# Reshaping a minibinder against a Flavobacteriales sigma factor

The surface we are covering is mostly helical, a stretch of leucines and other nonpolar side chains bordered by arginines and glutamates. It belongs to a sigma-70 family RNA polymerase sigma factor from a Flavobacteriales bacterium. Our 94-residue binder meets it chiefly with its second and fourth helices.

The target sequence: MLIANSSLLERCIRRPADTAAQFELYKVLRDALLSVAYRYERDALQRKAMVNAAFLKILDHLPDKHPDAPFEAWCRRIMINTVLNEQRNNRRANGLGHGRHVELADHHAPSDLNGAEEMIQTEQLRHMMDRLPSVTREVFNLYAIDGWKHKEIAAALDISEGTSKWHVSHARQALREMLGEELRSHLKLRIA

The starting binder: DDELEKLLKKVEKKLKKADPDNEEDVVEVLIEIFDDLLEYIFDFPFLNKEKVRKAIESVEKPVNKLPLSPKIRKEFKESMRKLKKILLSLFDFF

Backbone model:
């Protein structure tokens, strides 16, 4: 939950910069921005860099924020846009034939019994999501998790609304099939 | 709301057709119920934590009323718990 009051935000808008206020705002926002970035970027170092870039954009655009826009939703939007832009730039820098986010998903899991069970179930979802094409995964996160409308997704990713709808449908079908297969296999193997 | 009621009517209808003395028939009915549940979960516009939890719990109730063997009951309960954790982890980040 974001706990940024109007007094803190006013201090962050002031010019010349109030660096103490800016640091306080960073401490308020950092964990929330990391949580959003985690759904889109698996590399921990990249996530931290993207959060820092998003925070600077939040500071730069804070004076222009519409008063009626909820602060948390506005920050989340900037975070997501920052991740998507940085991932596009990283793909161009690394060449088209190397889908780094497809193979570079972090699979580190704790070894103890309690943490192992929870991490195993998280790893299953991560594996299933990683089997989706990267654009399909991004569109699914934007639409189904972050609640973006198809028109917004289309603009952000430079695709048509029809393409955005196709990706959601494809992701739903693929995830449904993967989960269904897992559950059917589990039930048949354990009972047979 | 209306879509959940449709799901539950489908589930109840399939459970009434199940032969409780035939384990293969029961297992097949449970698999069909998994498919119906997944179709419902992935059919709405966006995933909602409350709707996922409610759908899973709502399907569990009529299945738990069947005279299932202890083995089938255990594996069904574990399958539903696993499904719940996987789907809800989409919303839990740390």
């Amino acid at each position: 939950m974001l706990i940024a009051n109007s007094s803190l935000l006013e201090r962050c808008i002031r010019r010349p910069a109030d660096t103490a206020a800016q640091f306080e705002l960073y401490k308020v926002l950092r964990d929330a921005l990391l949580s959003v970035a985690y759904r889109y970027e698996r590399d921990a170092l990249q996530r931290k860099a993207m959060v820092n870039a998003a925070f600077l954009k939040i500071l730069d655009h804070l004076p222009d924020k519409h008063p009626d826009a909820p602060f948390e939703a506005w920050c989340r939007r900037i975070m997501i846009n920052t991740v998507l832009n940085e991932q596009r730039n990283n793909r161009r820098a690394n060449g088209l034939g190397h889908g780094r986010h497809v193979e570079l998903a972090d699979h580190h899991a704790p070894s103890d019994l309690n943490g192992a069970e929870e991490m195993i179930q998280t790893e299953q979802l991560r594996h299933m999501m990683d089997r989706l094409p990267s654009v399909t995964r991004e569109v699914f996160n934007l639409y189904a998790i972050d609640g973006w409308k198809h028109k917004e997704i289309a603009a952000a990713l430079d695709i048509s609304e029809g393409t955005s709808k196709w990706h959601v449908s494809h992701a739903r079908q693929a995830l449904r099939e993967m989960l269904g297969e897992e559950l059917r296999s589990h039930l048949k193997l354990r009972i047979a | 709301d209306d879509e959940l009621e449709k799901l539950l009517k489908k589930v109840e209808k399939k459970l009434k057709k199940a032969d409780p003395d035939n384990e293969e028939d029961v297992v097949e009915v449970l698999i069909e119920i998994f498919d119906d549940l997944l179709e419902y979960i992935f059919d709405f516009p966006f995933l909602n934590k409350e709707k996922v939890r409610k759908a899973i719990e709502s399907v569990e109730k009529p299945v738990n009323k069947l005279p299932l063997s202890p083995k089938i009951r255990k594996e069904f309960k574990e399958s539903m718990r696993k499904l719940k954790k996987i789907l809800l982890s989409l919303f839990d980040f740390f």

Every structure here is computed, and every verdict on binding is a prediction drawn from a modeled interface, not a measurement. Each round mutates the best design so far, which we call the reference. Mutations are always in the binder, and residues numbered above 94 are always the target's.

## Round 1: Arg81Lys

With Arg81Lys, the predicted interface is about as good as the reference's. Arg81, on the fourth helix, forms a salt bridge with Glu117. Lysine keeps the charge but finds no steady partner, which suggests that this bridge is dispensable. We keep the starting design.

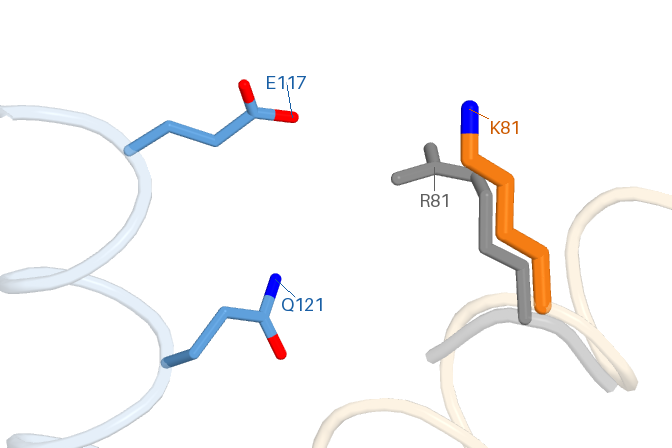
Arg81Lys near Glu117 and Gln121, with the old side chain gray, the new one orange and target residues blue. Each close-up shows one of several predicted models, with close polar atoms joined by dashes; the discussion ignores those that don't recur across predictions.

## Round 2: Ile31Glu/Phe42Leu/Glu78Ala/Phe93Pro

For this binder, these mutations are predicted to help binding. On the second helix, Glu31 lies against Arg184 and Lys188 as isoleucine did, and adds a salt bridge to Lys188: an acid suits these basic neighbors. Leu42 keeps phenylalanine's contacts with Leu175 and Arg176 but gives up Arg172 and Leu179.

Position 78 only grazes His186 either way, and Pro93 loses phenylalanine's packing on the target's Ser35 and Arg39. We cannot apportion the credit, and all four enter the reference.

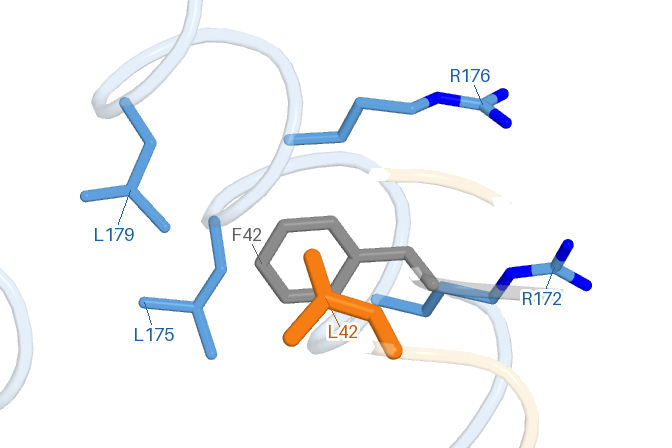
Phe42Leu beside the target's Arg172, Leu175, Arg176 and Leu179.

## Round 3: Asp92Asn

Assuming the binder acquires Asp92Asn, the complex should be about as stable as before. In the binder's tail, aspartate brushes the target's Ser35 and asparagine brushes its Arg39. There seems to be little to lose by removing the charge, and the reference stands.

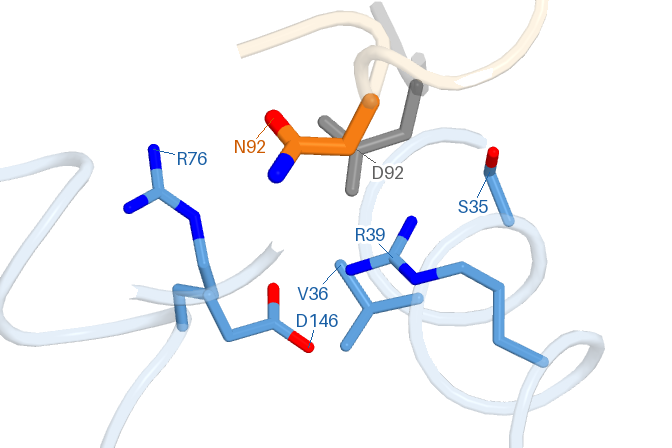
Asp92Asn with the target's Ser35, Val36, Arg39, Arg76 and Asp146.

## Round 4: Lys71Trp/Glu75Leu

The modeled interface for this pair is likely level with the reference's. Lys71 hydrogen-bonds to the backbone of Arg190 and Ile191, and Glu75 to His186. Their replacements lose those bonds, with tryptophan resting on Arg190 and leucine on Leu187 and Arg190. Nonpolar packing may compensate, but we carry neither forward.

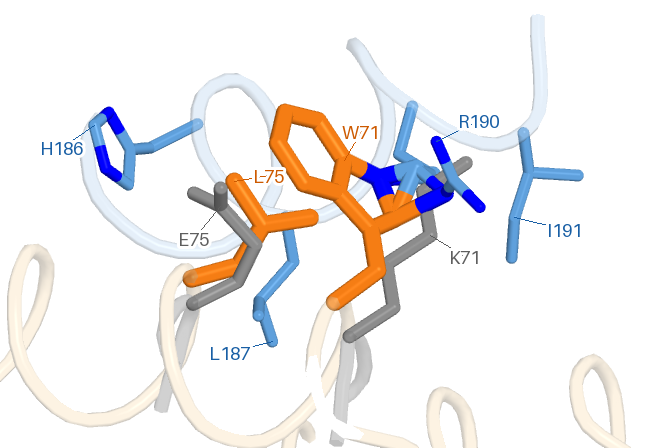
Lys71Trp/Glu75Leu beside the target's His186, Leu187, Arg190 and Ile191.

## Round 5: Phe34Leu/Phe44Met/Asp92Gly

This combination is predicted to be binding-neutral. Phe34 covers Leu183 and Leu187, whereas leucine hardly reaches Leu187. In the loop after the second helix, Met44 exchanges phenylalanine's packing around Phe140, Tyr143 and Ala144 for a backbone hydrogen bond to Arg172. Position 92 still skims the target's Ser35. New contacts from the binder's Phe46 may offset the losses. We keep the reference.

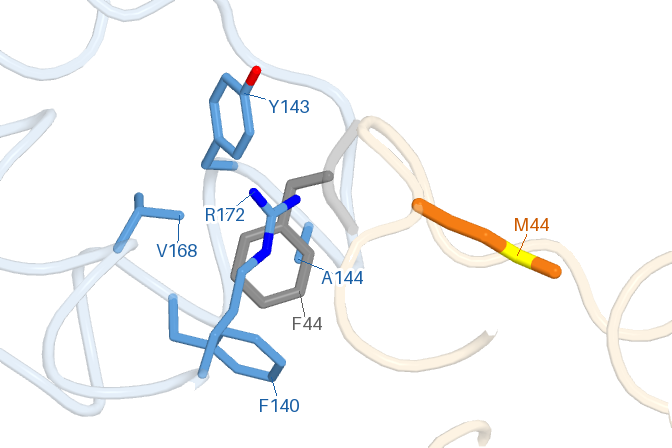
Phe44Met among the target's Phe140, Tyr143, Ala144, Val168 and Arg172.

## Round 6: Glu39Arg/Leu87Arg

With both arginines, we expect a far less stable complex. Beforehand, the binder's Glu39 makes a backbone hydrogen bond to Arg172, and Leu87 lies at the edge of Leu179. Afterward, the binder cannot be placed reliably at all. Charge in a nonpolar spot, or repulsion from the target's arginines, could be responsible. We discard both.

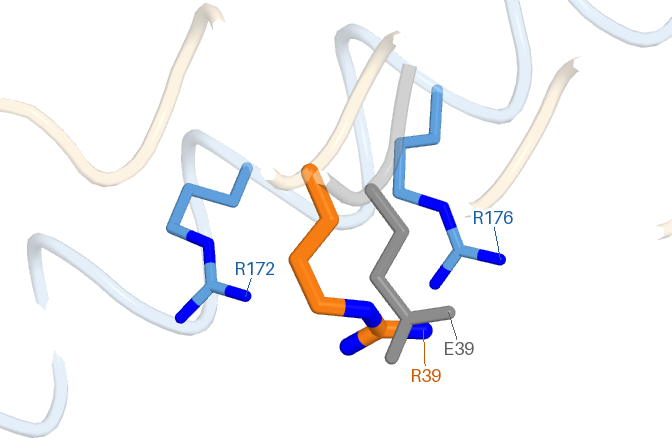
Glu39Arg with the target's Arg172 and Arg176.

## Round 7: Glu31Tyr/Phe44Leu

Here the predicted interface roughly matches the reference's. Tyr31 trades the Lys188 salt bridge for packing against Leu187, while staying on Arg184. Leu44, like methionine earlier, gives up the aromatic ring's contacts and bonds to Arg172 through the backbone. Neither the bridge nor the ring looks essential, and the reference stays.

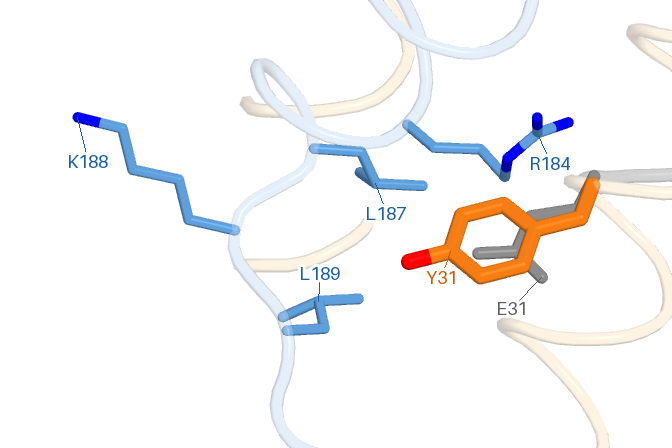
Glu31Tyr beside the target's Arg184, Leu187, Lys188 and Leu189.

## Round 8: Phe46Val/Ser79Thr/Lys85Asn

For this binder, the trio is expected to strengthen binding. Val46 settles against Gly147, where phenylalanine had no lasting contact. Ser79 is barely in reach of Leu183 and His186, but Thr79 packs on the first and hydrogen-bonds to the second, as befits a side chain with both a methyl and a hydroxyl. Asn85 turns lysine's glancing contact with Gln121 into packing and a hydrogen bond. Any of these could contribute, and all join the reference.

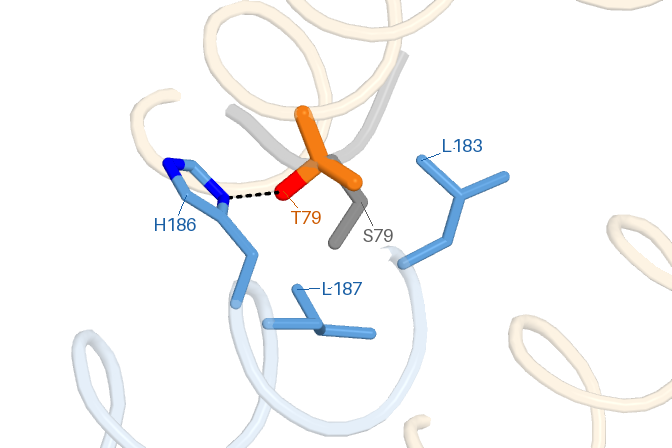
Ser79Thr beside the target's Leu183, His186 and Leu187.

## Round 9: Val27Thr

Give the binder Val27Thr, and predicted stability is essentially unchanged. Valine, on the second helix, skirts Leu187, Lys188 and Ile191. The similarly shaped threonine rests on Leu187, to no apparent benefit, so valine stays.

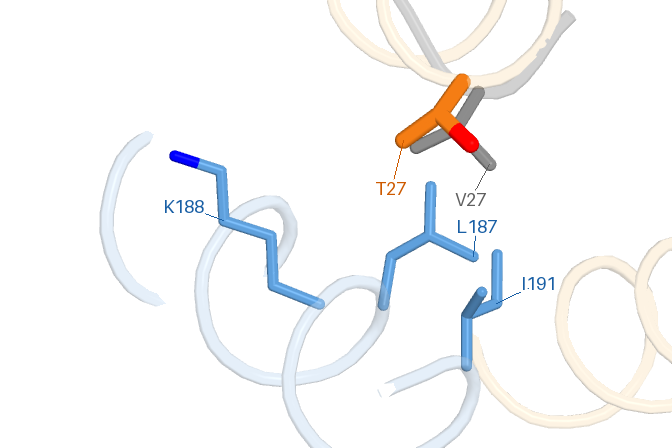
Val27Thr near the target's Leu187, Lys188 and Ile191.

## Round 10: Lys71Trp/Leu90Phe

The modeled interface for this pair is likely worse than the reference's. Trp71 packs on Arg190 and Ile191 but loses lysine's hydrogen bond. Phe90 extends leucine's contacts with Leu125 and Ile145 to Met129 and Phe140. Meanwhile, the binder's Leu30, Glu31 and Phe34 lose contacts.

Since Trp71 was tolerated in round 4, the larger ring at 90 may be shifting the binder, though it is not tested alone. We adopt neither.

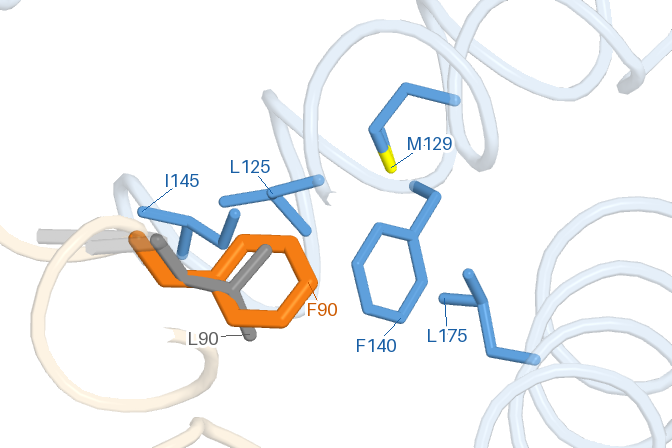
Leu90Phe among the target's Leu125, Met129, Phe140, Ile145 and Leu175.

## Round 11: Leu30Phe/Glu39Lys/Lys82Tyr/Asp92Asn

Together, these mutations are predicted to leave binding as it is. Phe30 sits on Leu187, as leucine does. Tyr82 replaces lysine's salt bridge to Glu182 with hydrogen bonds to Glu182 and Gln124. The binder's Lys39 gives up a bridge to Arg176, and Asn92 gives up those that aspartate now makes with the target's Arg39 and Arg76. These ion pairs appear replaceable, and the reference holds.

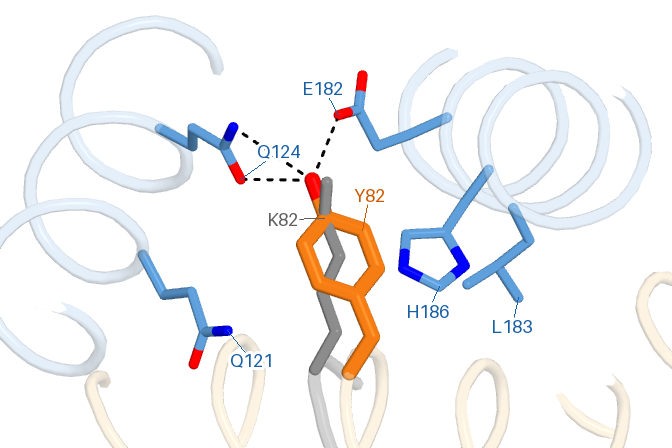
Lys82Tyr beside the target's Gln121, Gln124, Glu182, Leu183 and His186.

## Round 12: Asp92Asn

If the current reference acquires Asp92Asn alone, the complex is expected to be just as stable. Asparagine loses the bridges to the target's Arg39 and Arg76 and makes no steady contact. It also removes a like charge near Asp146, so the effects may cancel. Aspartate remains.

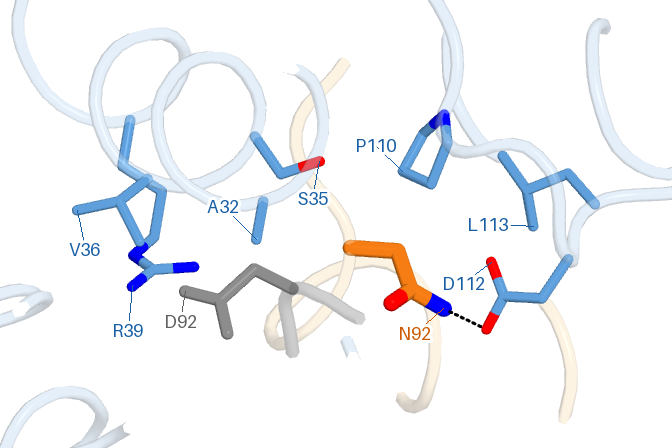
Asp92Asn with target residues including Ala32, Ser35, Val36 and Arg39.

## Round 13: Val46Ser/Arg81Asn/Lys82Gln/Phe94Lys

This set gives a predicted interface poorer than the reference's. Ser46 leaves Gly147, Asn81 loses the Glu117 bridge, and Gln82 loses the Glu182 bridge while still touching Gln121. The terminal Phe94 nestles among the target's Leu2, Leu33, Val36 and their neighbors, whereas Lys94 only grazes the target's Tyr38. The binder's Leu30 and Phe34 also come off Leu187. The losses may add up, and we keep none of these mutations.

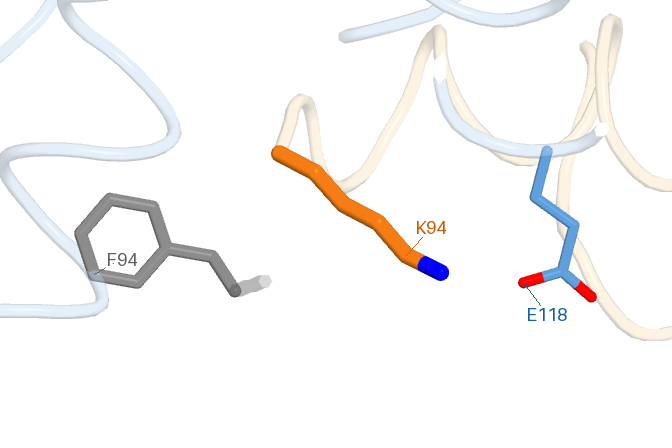
Phe94Lys, with the old binder superimposed on the new pose and the target's Glu118 drawn.

## Round 14: Glu31Gln/Leu42Glu

For this binder, the pair is predicted to hinder binding severely. Gln31 loses the Lys188 bridge and scarcely contacts the target. Glu42 stays with Arg172 but abandons leucine's packing on Leu175 and Arg176. Round 7 tolerated losing that bridge, so the likelier cause is a charge where nonpolar packing used to be. The reference is unchanged.

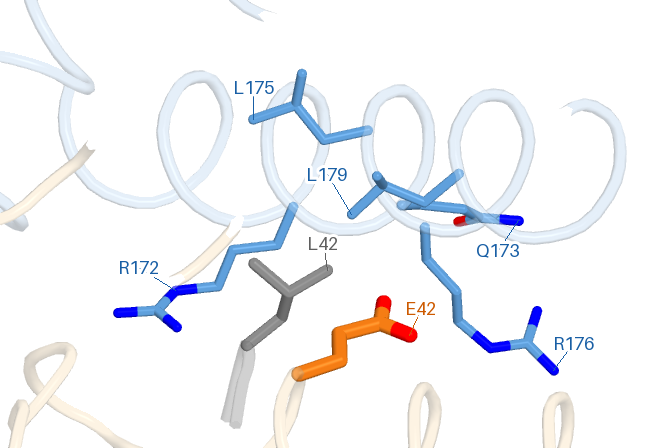
Leu42Glu beside the target's Arg172, Gln173, Leu175, Arg176 and Leu179.

## Round 15: Leu83Arg/Phe94Gln

With these mutations, the modeled complex is much less stable. Arg83 still lies on Leu183, but brings charge to a greasy patch, and the binder's Phe34 and Leu38 lose their hold on that same leucine. Gln94 keeps none of phenylalanine's contacts. Disruption around Leu183 is a plausible cause, though the effects cannot be separated. We drop both.

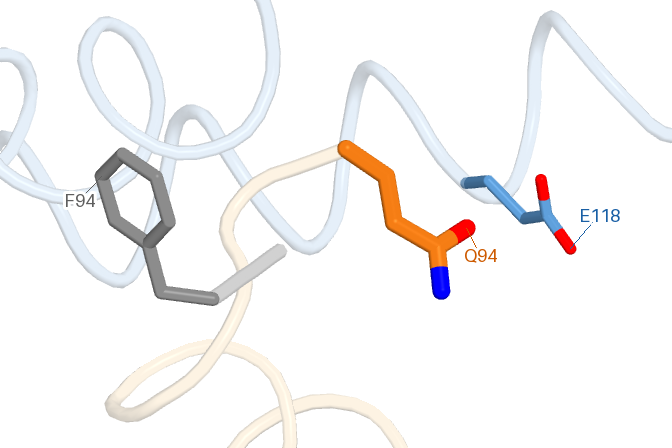
Phe94Gln, with the old binder overlaid on the new pose and the target's Glu118 drawn.

## Round 16: Ile86Leu

The predicted interface with Ile86Leu is likely better than the reference's. On the fourth helix, isoleucine touches Gln121 and Leu125. Leucine keeps both and reaches Leu179, probably because it branches farther from the backbone. Nearby, the binder's Lys82 gains a hydrogen bond to Gln124. This mutation earns the credit alone and enters the reference.

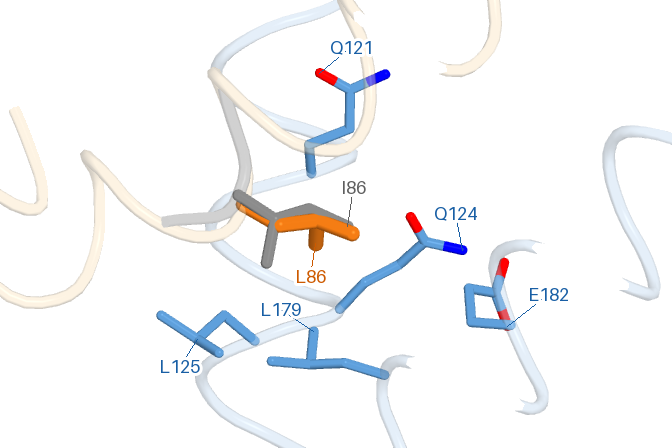
Ile86Leu among the target's Gln121, Gln124, Leu125, Leu179 and Glu182.

## Round 17: Glu39Lys/Phe94Ser

This pair is predicted to help binding. The binder's Lys39 packs along Arg176, which glutamate only brushes in this reference. Phe94, by now on the target's Leu34 and Ser35, gives way to a serine against the target's Tyr38, and the binder's Pro93 gains contact with the target's Arg39.

The contacts do not clearly explain the gain. They do caution us against blaming earlier setbacks simply on positive charge at 39 or the loss of Phe94. Both mutations are kept.

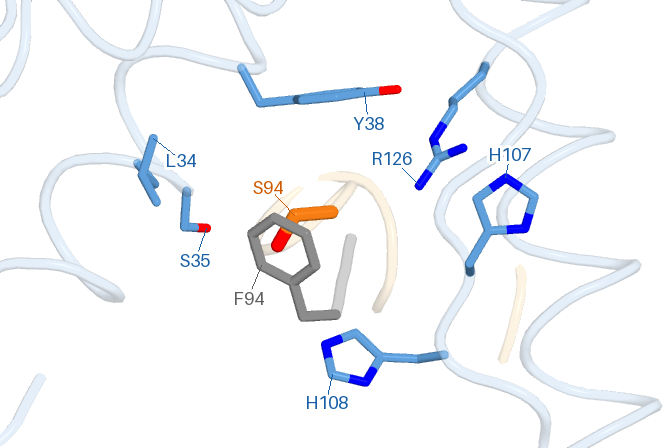
Phe94Ser with target residues including Leu34, Ser35, Tyr38 and Arg126.

## What this target wants from a binder

Our best design combines rounds 2, 8, 16 and 17. Its modeled interface is confident, and it is predicted to bind far better than the starting design.

The final binder: DDELEKLLKKVEKKLKKADPDNEEDVVEVLEEIFDDLLKYILDFPVLNKEKVRKAIESVEKPVNKLPLSPKIRKEFKATMRKLKNLLLSLFDPS

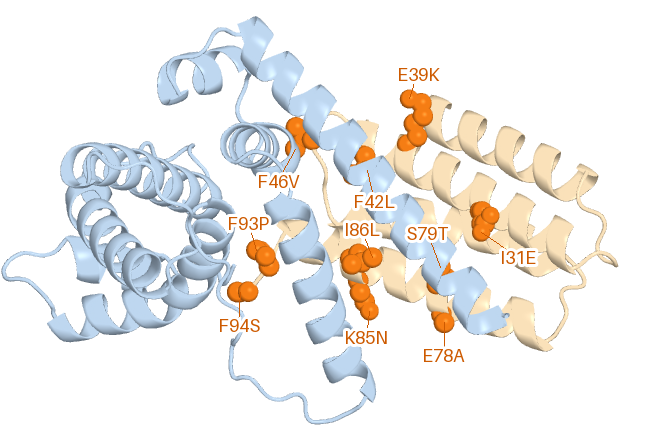
The final complex, with the target pale blue, the binder pale orange and side chains that differ from the start as orange spheres.

The predictions favor a nonpolar center. The binder's Leu30, Phe34, Leu38 and Leu83 cover the target's Leu179, Leu183 and Leu187, while Leu42 lies on Leu175, and Leu86 and Leu90 meet Leu125. Shape matters here, with leucine preferred to isoleucine at 86 on the most direct evidence we have.

Around that center, the favored designs use polar side chains that also pack: Glu31 by Lys188, Thr79 by His186 and Asn85 by Gln121, each introduced alongside other mutations. Binder positions 27, 44, 81 and 92 tolerate the substitutions tried, and individual salt bridges often seem expendable.

The predictions argue against charge at binder positions 42, 83 and 87, and more tentatively against extra bulk at 90, although each warning comes from a paired mutation. They favor a close nonpolar fit over the target's leucines, with charges kept to the rim.